Researcher: The target is a DUF3718 domain-containing protein from Gammaproteobacteria: MLKITRTVTMLALFICLNSYAENTNVLKIYNQFTAVSAAAGKCMTPSKEDLTAFLANYQMVTTLMYQEVRKRKPNFTEQQAKSAIKIGSDKVTKAVYKVIESESCDSPKIQDLIKRFSVQAKWQPSS

The starting minibinder is: EDDDEDDEDIELTREQTARVFAANDKFMDIPIDLAENATPENAKRLLKKYKRLIRRAIREVAAQ

The two are predicted to dock like this:
Amino acid sequence: MLKITRTVTMLALFICLNSYAENTNVLKIYNQFTAVSAAAGKCMTPSKEDLTAFLANYQMVTTLMYQEVRKRKPNFTEQQAKSAIKIGSDKVTKAVYKVIESESCDSPKIQDLIKRFSVQAKWQPSS
Amino acid sequence: EDDDEDDEDIELTREQTARVFAANDKFMDIPIDLAENATPENAKRLLKKYKRLIRRAIREVAAQ
């Protein structure tokens, strides 16, 4: 019983710490792509090549986010996982739109997002 | 390997760009079963598929 109790405690702590770290990394990357996407859609006219590369990478990061949600919440349906991701991305998008509305596309915050667009278009999912 | 490369000189308006970003939400329905089998090889194939779909969306928006 003591072995089982200690193992369950360590496993729960390990799951929380690993899940927090994994969720933080994937969620952070996803939120960064979402914020850049919101700014780019309002404030940029990128080339066809850059737009294609960025949106494809954003879909790949969205796929990684979906995998993370299904890993964390194996009882979620496909629709529940998609809805959770959509809710999070809508919050980030709304926040970016508010900055654009109050500070314009020339805001230093928005310009920082725009600078990230080219970096994210060149992002390599597997390396 | 395709003739679609001829479209790279097309510049989208701000409104057309926004419409491409809005159309991107449809791609979230693409293929959960491949996503659940994510290997490096499937990731490369999935990325290529997303690029093809996005290029098609850009052409459709530009034609309007």

Modeller: Every structure and every verdict on binding here is predicted, not measured.

Researcher: The first variant is V20→M + F21→Q + L47→I. Binder V20 touches target L51, binder F21 nestles among target S37, A40, G41, L51, F54 and L55, and binder L47 meets target A56 and M60. How well does this variant bind?

Modeller: Probably less well than the starting design. Binder Q21 touches only target S37, with a hydrogen bond, while M20 adds target L55 and I47 trades target A56 for P125. Taking the ring out of a largely hydrophobic pocket is the likeliest cost, though no mutation is isolated.

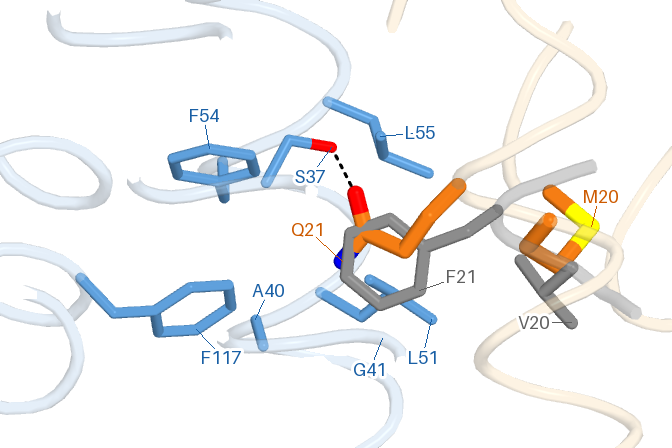
Binder F21→Q and V20→M near target S37, L51, F54 and L55, with old side chains gray, new ones orange and target residues blue. In every panel, a dashed line is a polar contact in that particular model; some don't hold up in repeat predictions, and the text doesn't count them.

Researcher: Judge A43→E, where the binder's alanine in helix 3 grazes target M60. Does binding drop?

Modeller: No, it is predicted to hold steady, and the starting design stays. Glutamate also only grazes target M60, so it seems to add little.

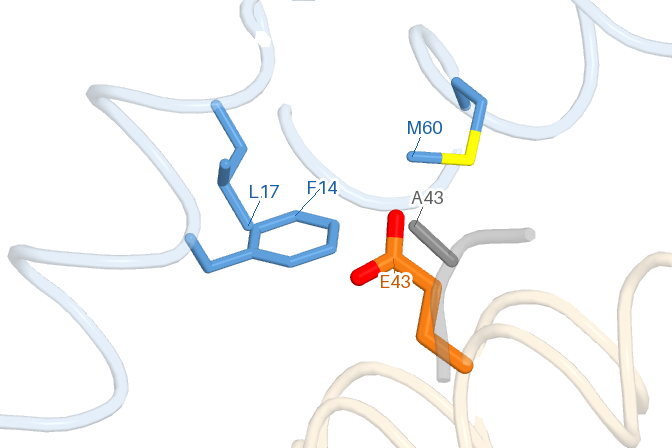
Binder A43→E with target F14, L17 and M60.

Researcher: Is T17→S + F27→Y + A43→K likely to strengthen binding? The old threonine brushes target M44, T45 and P46, the phenylalanine rests on target Q59, and the alanine skims target M60.

Modeller: Yes, likely, and this becomes the running best. Binder S17 settles against target T45 and binder K43 against target M60, while Y27 hardly reaches target Q59. Binder F21 also gains target P46 and F117. Closer seating may explain the gain, but no single mutation can take the credit.

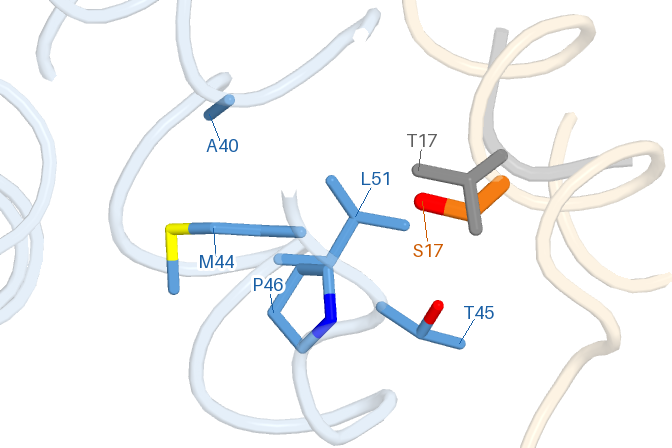
Binder T17→S with target M44, T45 and P46.

Researcher: Binder V20, in helix 2, leans on target L51. After V20→F, how well does the design bind?

Modeller: Probably less well than the running best. The ring scarcely meets target L51, and binder N24 and M28 lose target L55 and T62, respectively. Phenylalanine may be too bulky to let the helix lie close.

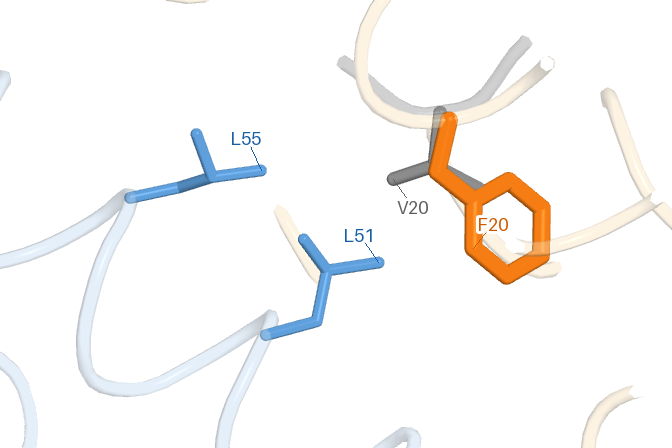
Binder V20→F with target L51 and L55.

Researcher: Consider M28→R. This helix 2 methionine lies against target Q59 and T62. Does binding drop?

Modeller: No, predicted binding climbs, so R28 is carried forward. The arginine hydrogen-bonds to target S89, and binder P31 takes over the contacts with target Q59 and T62. Reaching a new polar partner apparently outweighs both the like charge of nearby target K86 and a lost salt bridge between binder D29 and target K82.

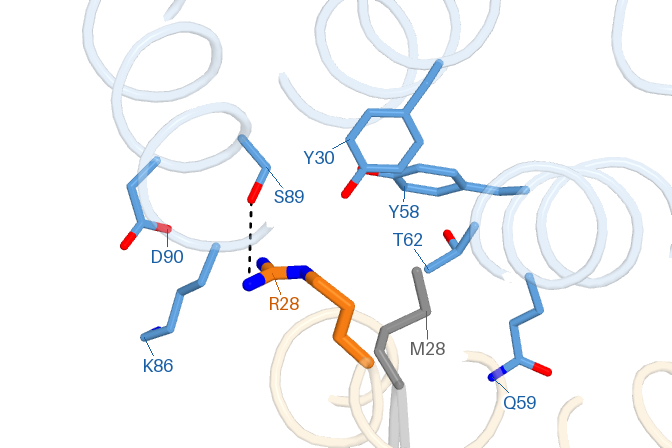
Binder M28→R with target Q59, T62, K86 and S89.

Researcher: Binder K43 rests against target M60. Is K43→E likely to strengthen binding?

Modeller: No, it probably weakens it. Glutamate keeps target M60 and adds target P125, but binder P31 loses its hold on target T62 and T63. Since glutamate is about as good as alanine here, this looks more like losing a benefit of lysine than a penalty for acidity.

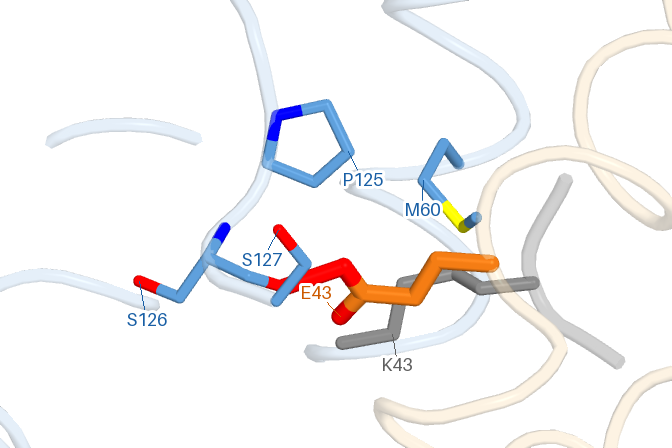
Binder K43→E with target M60, P125, S126 and S127.

Researcher: Next is V20→E + F21→I + A35→K. The valine touches target L51 and the phenylalanine fills its pocket. The alanine contacts target T63 and Y66, with its backbone hydrogen-bonded to target Q67. How well does this bind?

Modeller: Probably far less well. The binder shifts position, E20 and K35 find no lasting partner, and I21 only brushes target L51. Holds at both ends of helix 2 seem to fail together, so the blame cannot be divided.

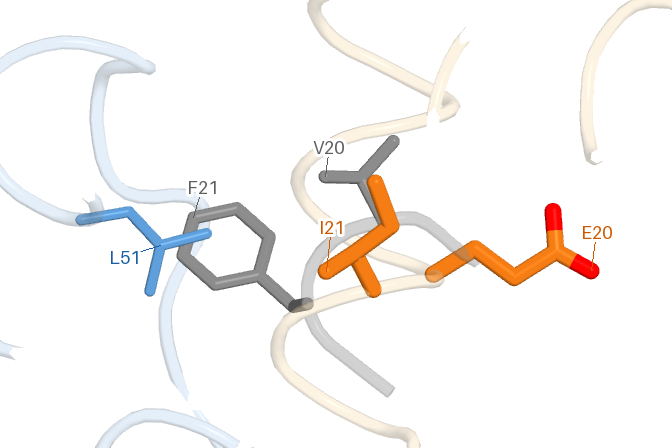
Binder F21→I and V20→E near target L51, with the old binder laid onto the new pose.

Researcher: Judge F21→L + R28→D + Y50→Q. Binder F21 occupies the pocket and R28 bonds to target S89. Binder Y50 lies over target A56, Q59 and M60 and hydrogen-bonds to target T63. Does binding drop?

Modeller: Yes, it drops steeply in the prediction. The leucine keeps target A40, L51, F54 and L55 but misses the rest of the pocket. The aspartate merely grazes target K82, and the glutamine retains only target A56 and Q59. Each shorter side chain gives up contacts, and any of them could contribute.

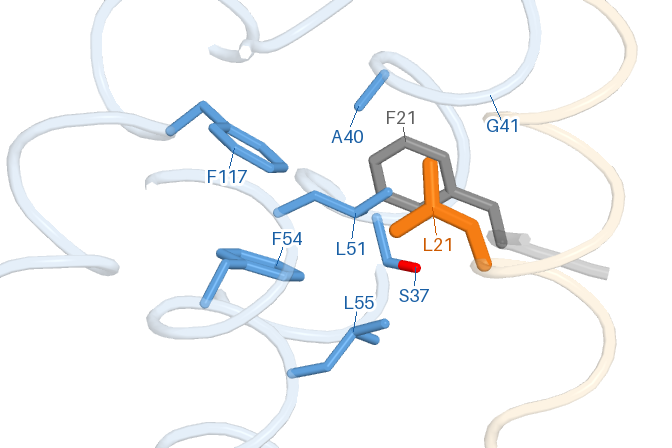
Binder F21→L with target A40, L51, F54, L55 and F117.

Researcher: Is K43→R likely to strengthen binding? The lysine's partner is target M60.

Modeller: Yes, likely, and R43 joins the running best. Arginine stays against target M60 and adds a hydrogen bond to the backbone of target S126. With no other contacts changing, the reach and hydrogen-bond donors of its guanidinium group are a plausible cause.

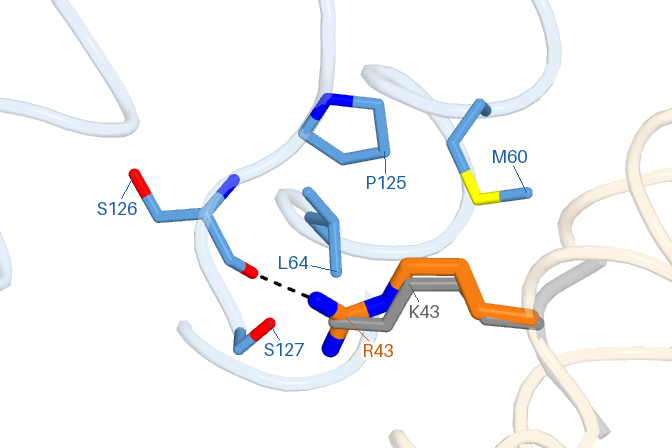
Binder K43→R with target M60, P125 and S126.

Researcher: Binder E36, in a loop, forms a salt bridge with target R70 but sits near the like-charged target E78. After E36→R, how well does the design bind?

Modeller: Probably less well than before. Arginine pairs with target E78 instead, while binder P31 and I32 lose target T62, and P31 loses its backbone bond to target T63. Switching salt-bridge partners may pull the neighbouring helix out of place.

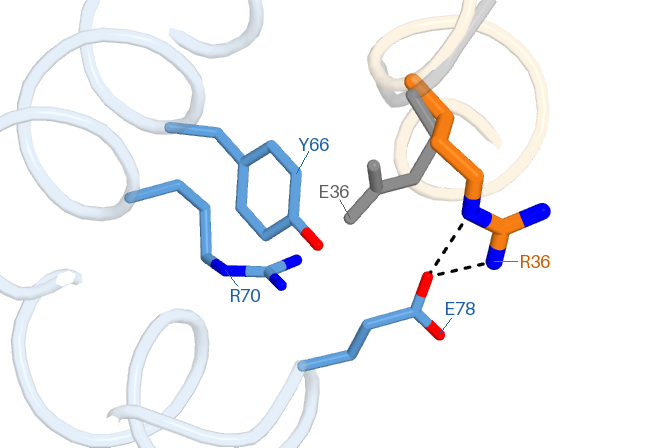
Binder E36→R with target Y66, R70 and E78.

Researcher: Take A18→H + I32→M + Y50→N. The alanine skims target G41, the isoleucine contacts target T62, Y66 and K82, and the tyrosine spans target A56, Q59, M60 and T63. Does binding drop?

Modeller: Yes, a large drop is predicted. Binder H18 bonds to the backbone of target G41 and touches target K42, while binder M32 meets target Y66 and E78. The asparagine keeps target A56 and Q59, bonding to the former's backbone, but loses target M60 and T63. New hydrogen bonds may not repay the lost packing, though the tyrosine's share is not isolated.

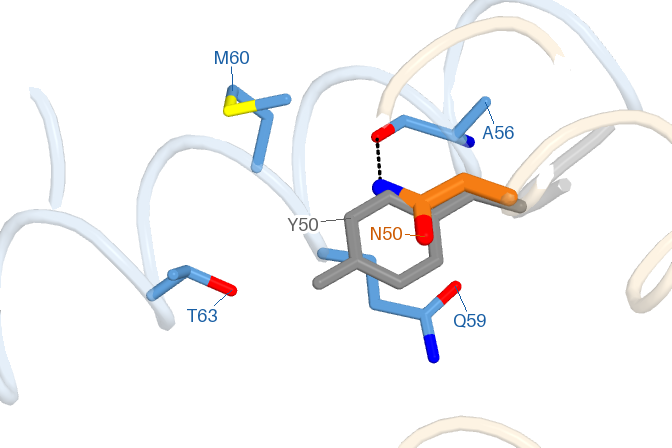
Binder Y50→N with target A56, Q59, M60 and T63.

Researcher: Binder T13, in the loop before helix 2, only brushes target T45. Is T13→Q likely to strengthen binding?

Modeller: No, it probably weakens it greatly. Glutamine brushes target T45 too, so its own contacts do not explain this. Nearby, binder I10 and L12 lose target K48, and binder S17 loses target T45, suggesting that threonine helps shape the loop.

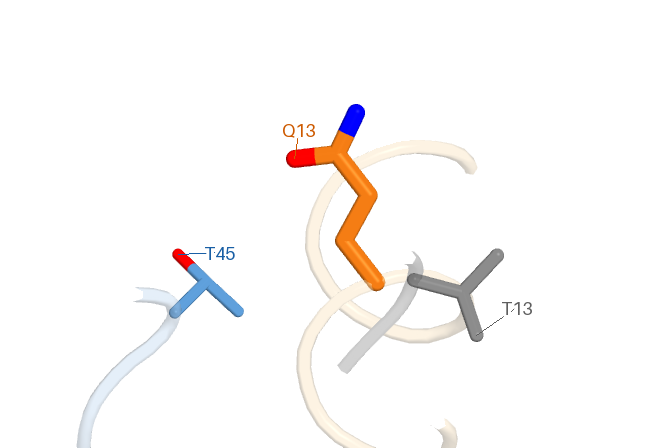
Binder T13→Q with target T45.

Researcher: Now E11→Y + N24→V + A38→Q. The glutamate touches target S47 and bonds to the backbone of target K48. The asparagine lies against target L55 and Y58, and the alanine's backbone bonds to target Q67. How well does this bind?

Modeller: Probably much less well. Binder Y11 has no stable contact, V24 keeps only target L55, and Q38 skims target M60, T63, L64 and Q67 without the backbone bond. Losing hydrogen bonds in both loops may matter, but the effects cannot be separated.

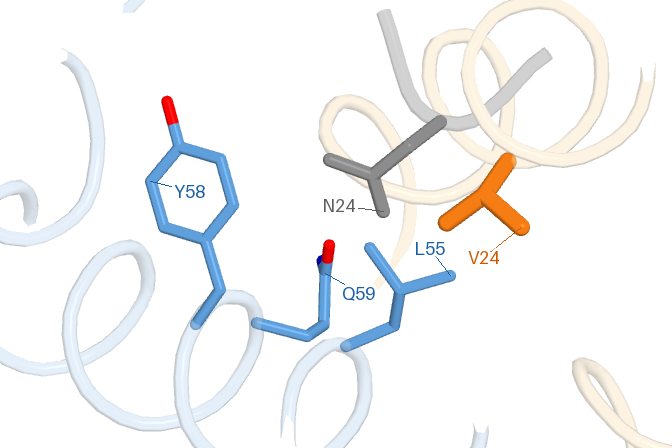
Binder N24→V with target L55, Y58 and Q59.

Researcher: Judge V20→A, at the valine that leans on target L51. Does binding drop?

Modeller: Yes, it is expected to drop. Alanine hardly reaches target L51 and L55, and binder P31 loses target Q59 and T62. As phenylalanine also fares worse, this spot seems to suit a hydrophobic side chain of about valine's size.

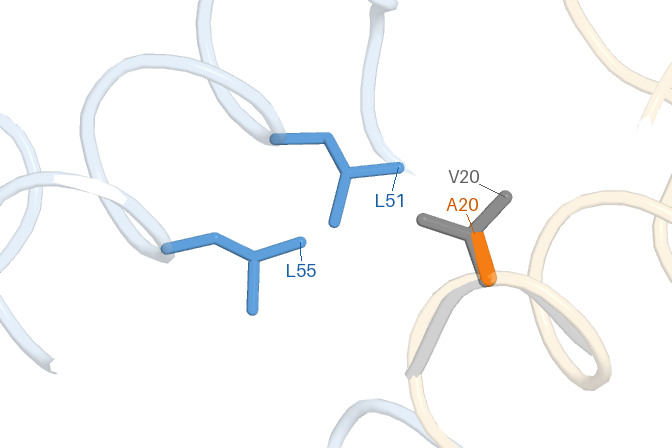
Binder V20→A with target L51 and L55.

Researcher: Binder D9, in helix 1, has no lasting contact with the target. Is D9→E likely to strengthen binding?

Modeller: No, it is probably neutral, and D9 stays. Glutamate finds no partner either, so a longer side chain of the same charge presumably changes little.

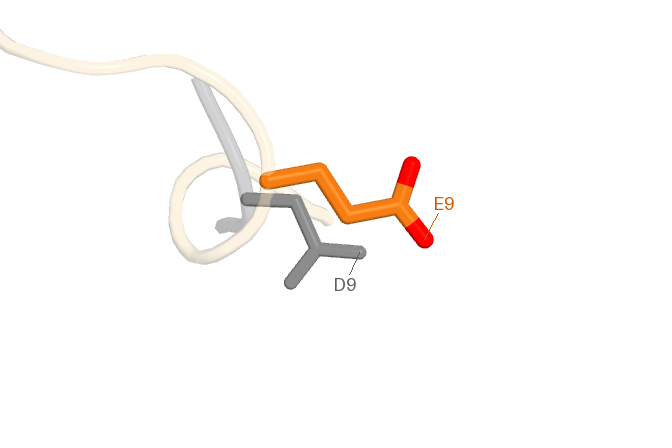
Binder D9→E, with no target residue close enough to be drawn.

Researcher: Binder A38 hydrogen-bonds through its backbone to target Q67. After A38→L, how well does the design bind?

Modeller: Probably less well than before. Leucine presses against target M60 and Q67, but the backbone bond disappears. Binder R28 gains target Y58 and Q59, while binder P31 loses target Q59 and T62. Making room for the larger side chain may unseat the loop.

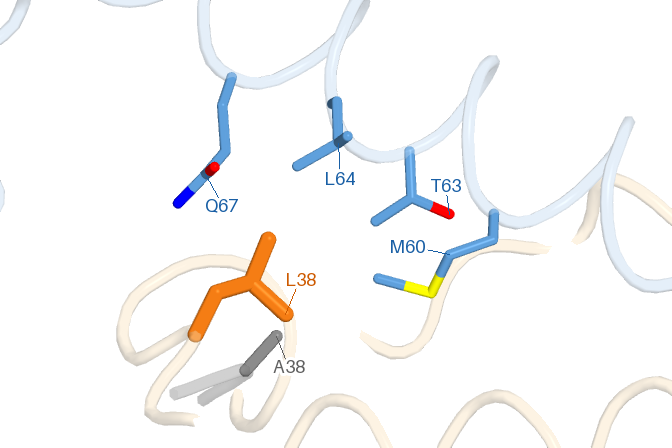
Binder A38→L with target M60, T63, L64 and Q67, the old binder laid onto the new pose.

Researcher: Consider S17→T + K26→Q + E41→A. The serine sits against target T45, while the other two have no regular target partner. Does binding drop?

Modeller: Yes, modelled binding drops. Threonine only skims target M44, T45 and P46, binder F21 loses target P46, and binder L12 loses target K48. Binder Q26 and A41 still make no lasting contact. That points toward position 17, although indirect effects of the other mutations remain possible.

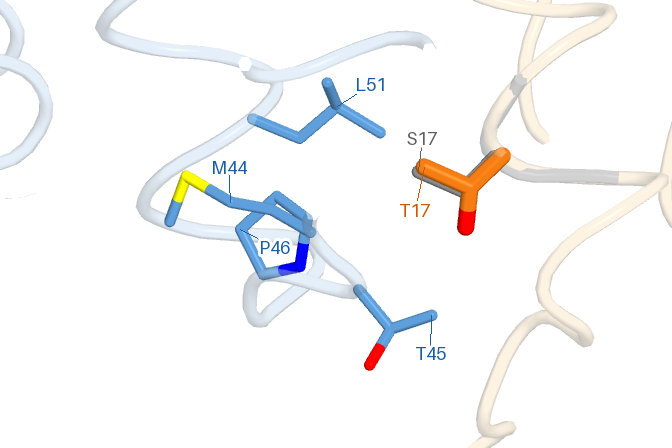
Binder S17→T with target M44, T45, P46 and L51.

Researcher: Binder I30, in helix 2, does not consistently touch the target. Is I30→Y likely to strengthen binding?

Modeller: No, probably neutral, so I30 stays. Tyrosine just grazes target Q59, apparently too peripheral for its ring to help.

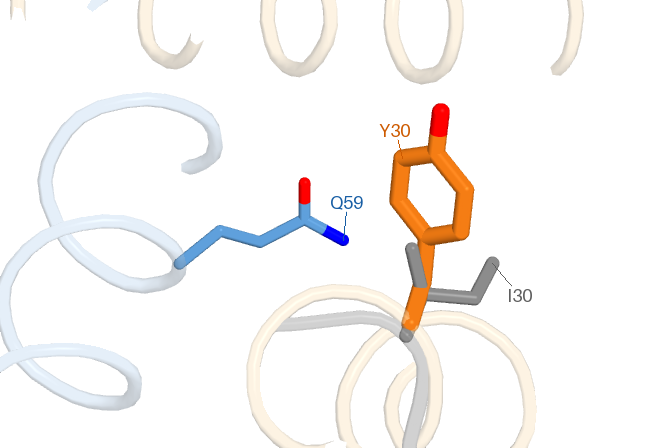
Binder I30→Y with target Q59.

Researcher: Binder L46, in helix 3, rests on target M60. After L46→V, how well does the design bind?

Modeller: Probably less well. Valine still meets target M60, but binder R28 loses its bond to target S89, and binder I10 and L12 lose target K48. The local contact does not explain this, though a shorter, β-branched residue might alter how the helices sit.

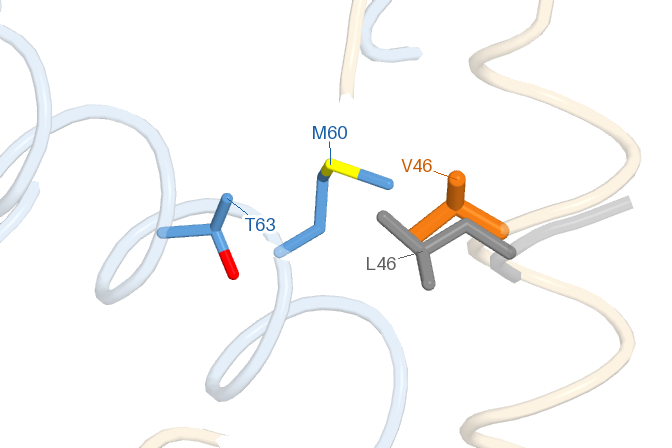
Binder L46→V with target M60 and T63.

Researcher: Which design is best overall?

Modeller: The one carrying T17→S + F27→Y + M28→R + A43→R. It is predicted to bind far better than the start, with a confidently modelled interface. Its sequence is: EDDDEDDEDIELTREQSARVFAANDKYRDIPIDLAENATPENRKRLLKKYKRLIRRAIREVAAQ

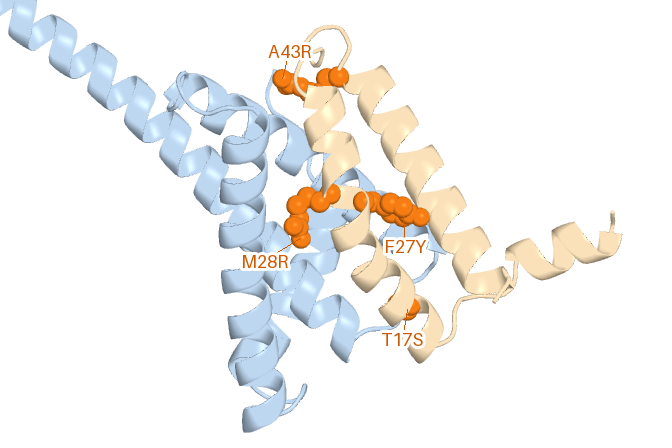
The final complex, with the target pale blue, the binder pale orange and side chains that differ from the start as orange spheres.

Researcher: What does this target want from a binder?

Modeller: The predictions favor a hydrophobic face built from helices 2 and 3. Binder F21 fills the pocket around target A40, L51, F54 and L55, and binder Y50 covers target A56, Q59 and M60 while bonding to target T63. Both positions appear to want aromatic rings, though neither is mutated alone. Position 20 favors valine over a smaller or bulkier residue, and position 46 favors leucine over valine beside target M60.

At the edges, they favor long hydrogen-bond donors: arginine at 28 reaching target S89, and arginine at 43 reaching the backbone of target S126. They also favor glutamate at 36 opposite target R70, threonine at 13, alanine at 38 and, less certainly, serine at 17. Positions 9 and 30 tolerate the substitutions tried.

They argue against shrinking the aromatic anchors, enlarging the loop residues at 13 and 38, or reversing the charge at 36. A new local contact is often a poor trade when the binder loses its hold on target K48 or on the stretch from target Q59 to T63.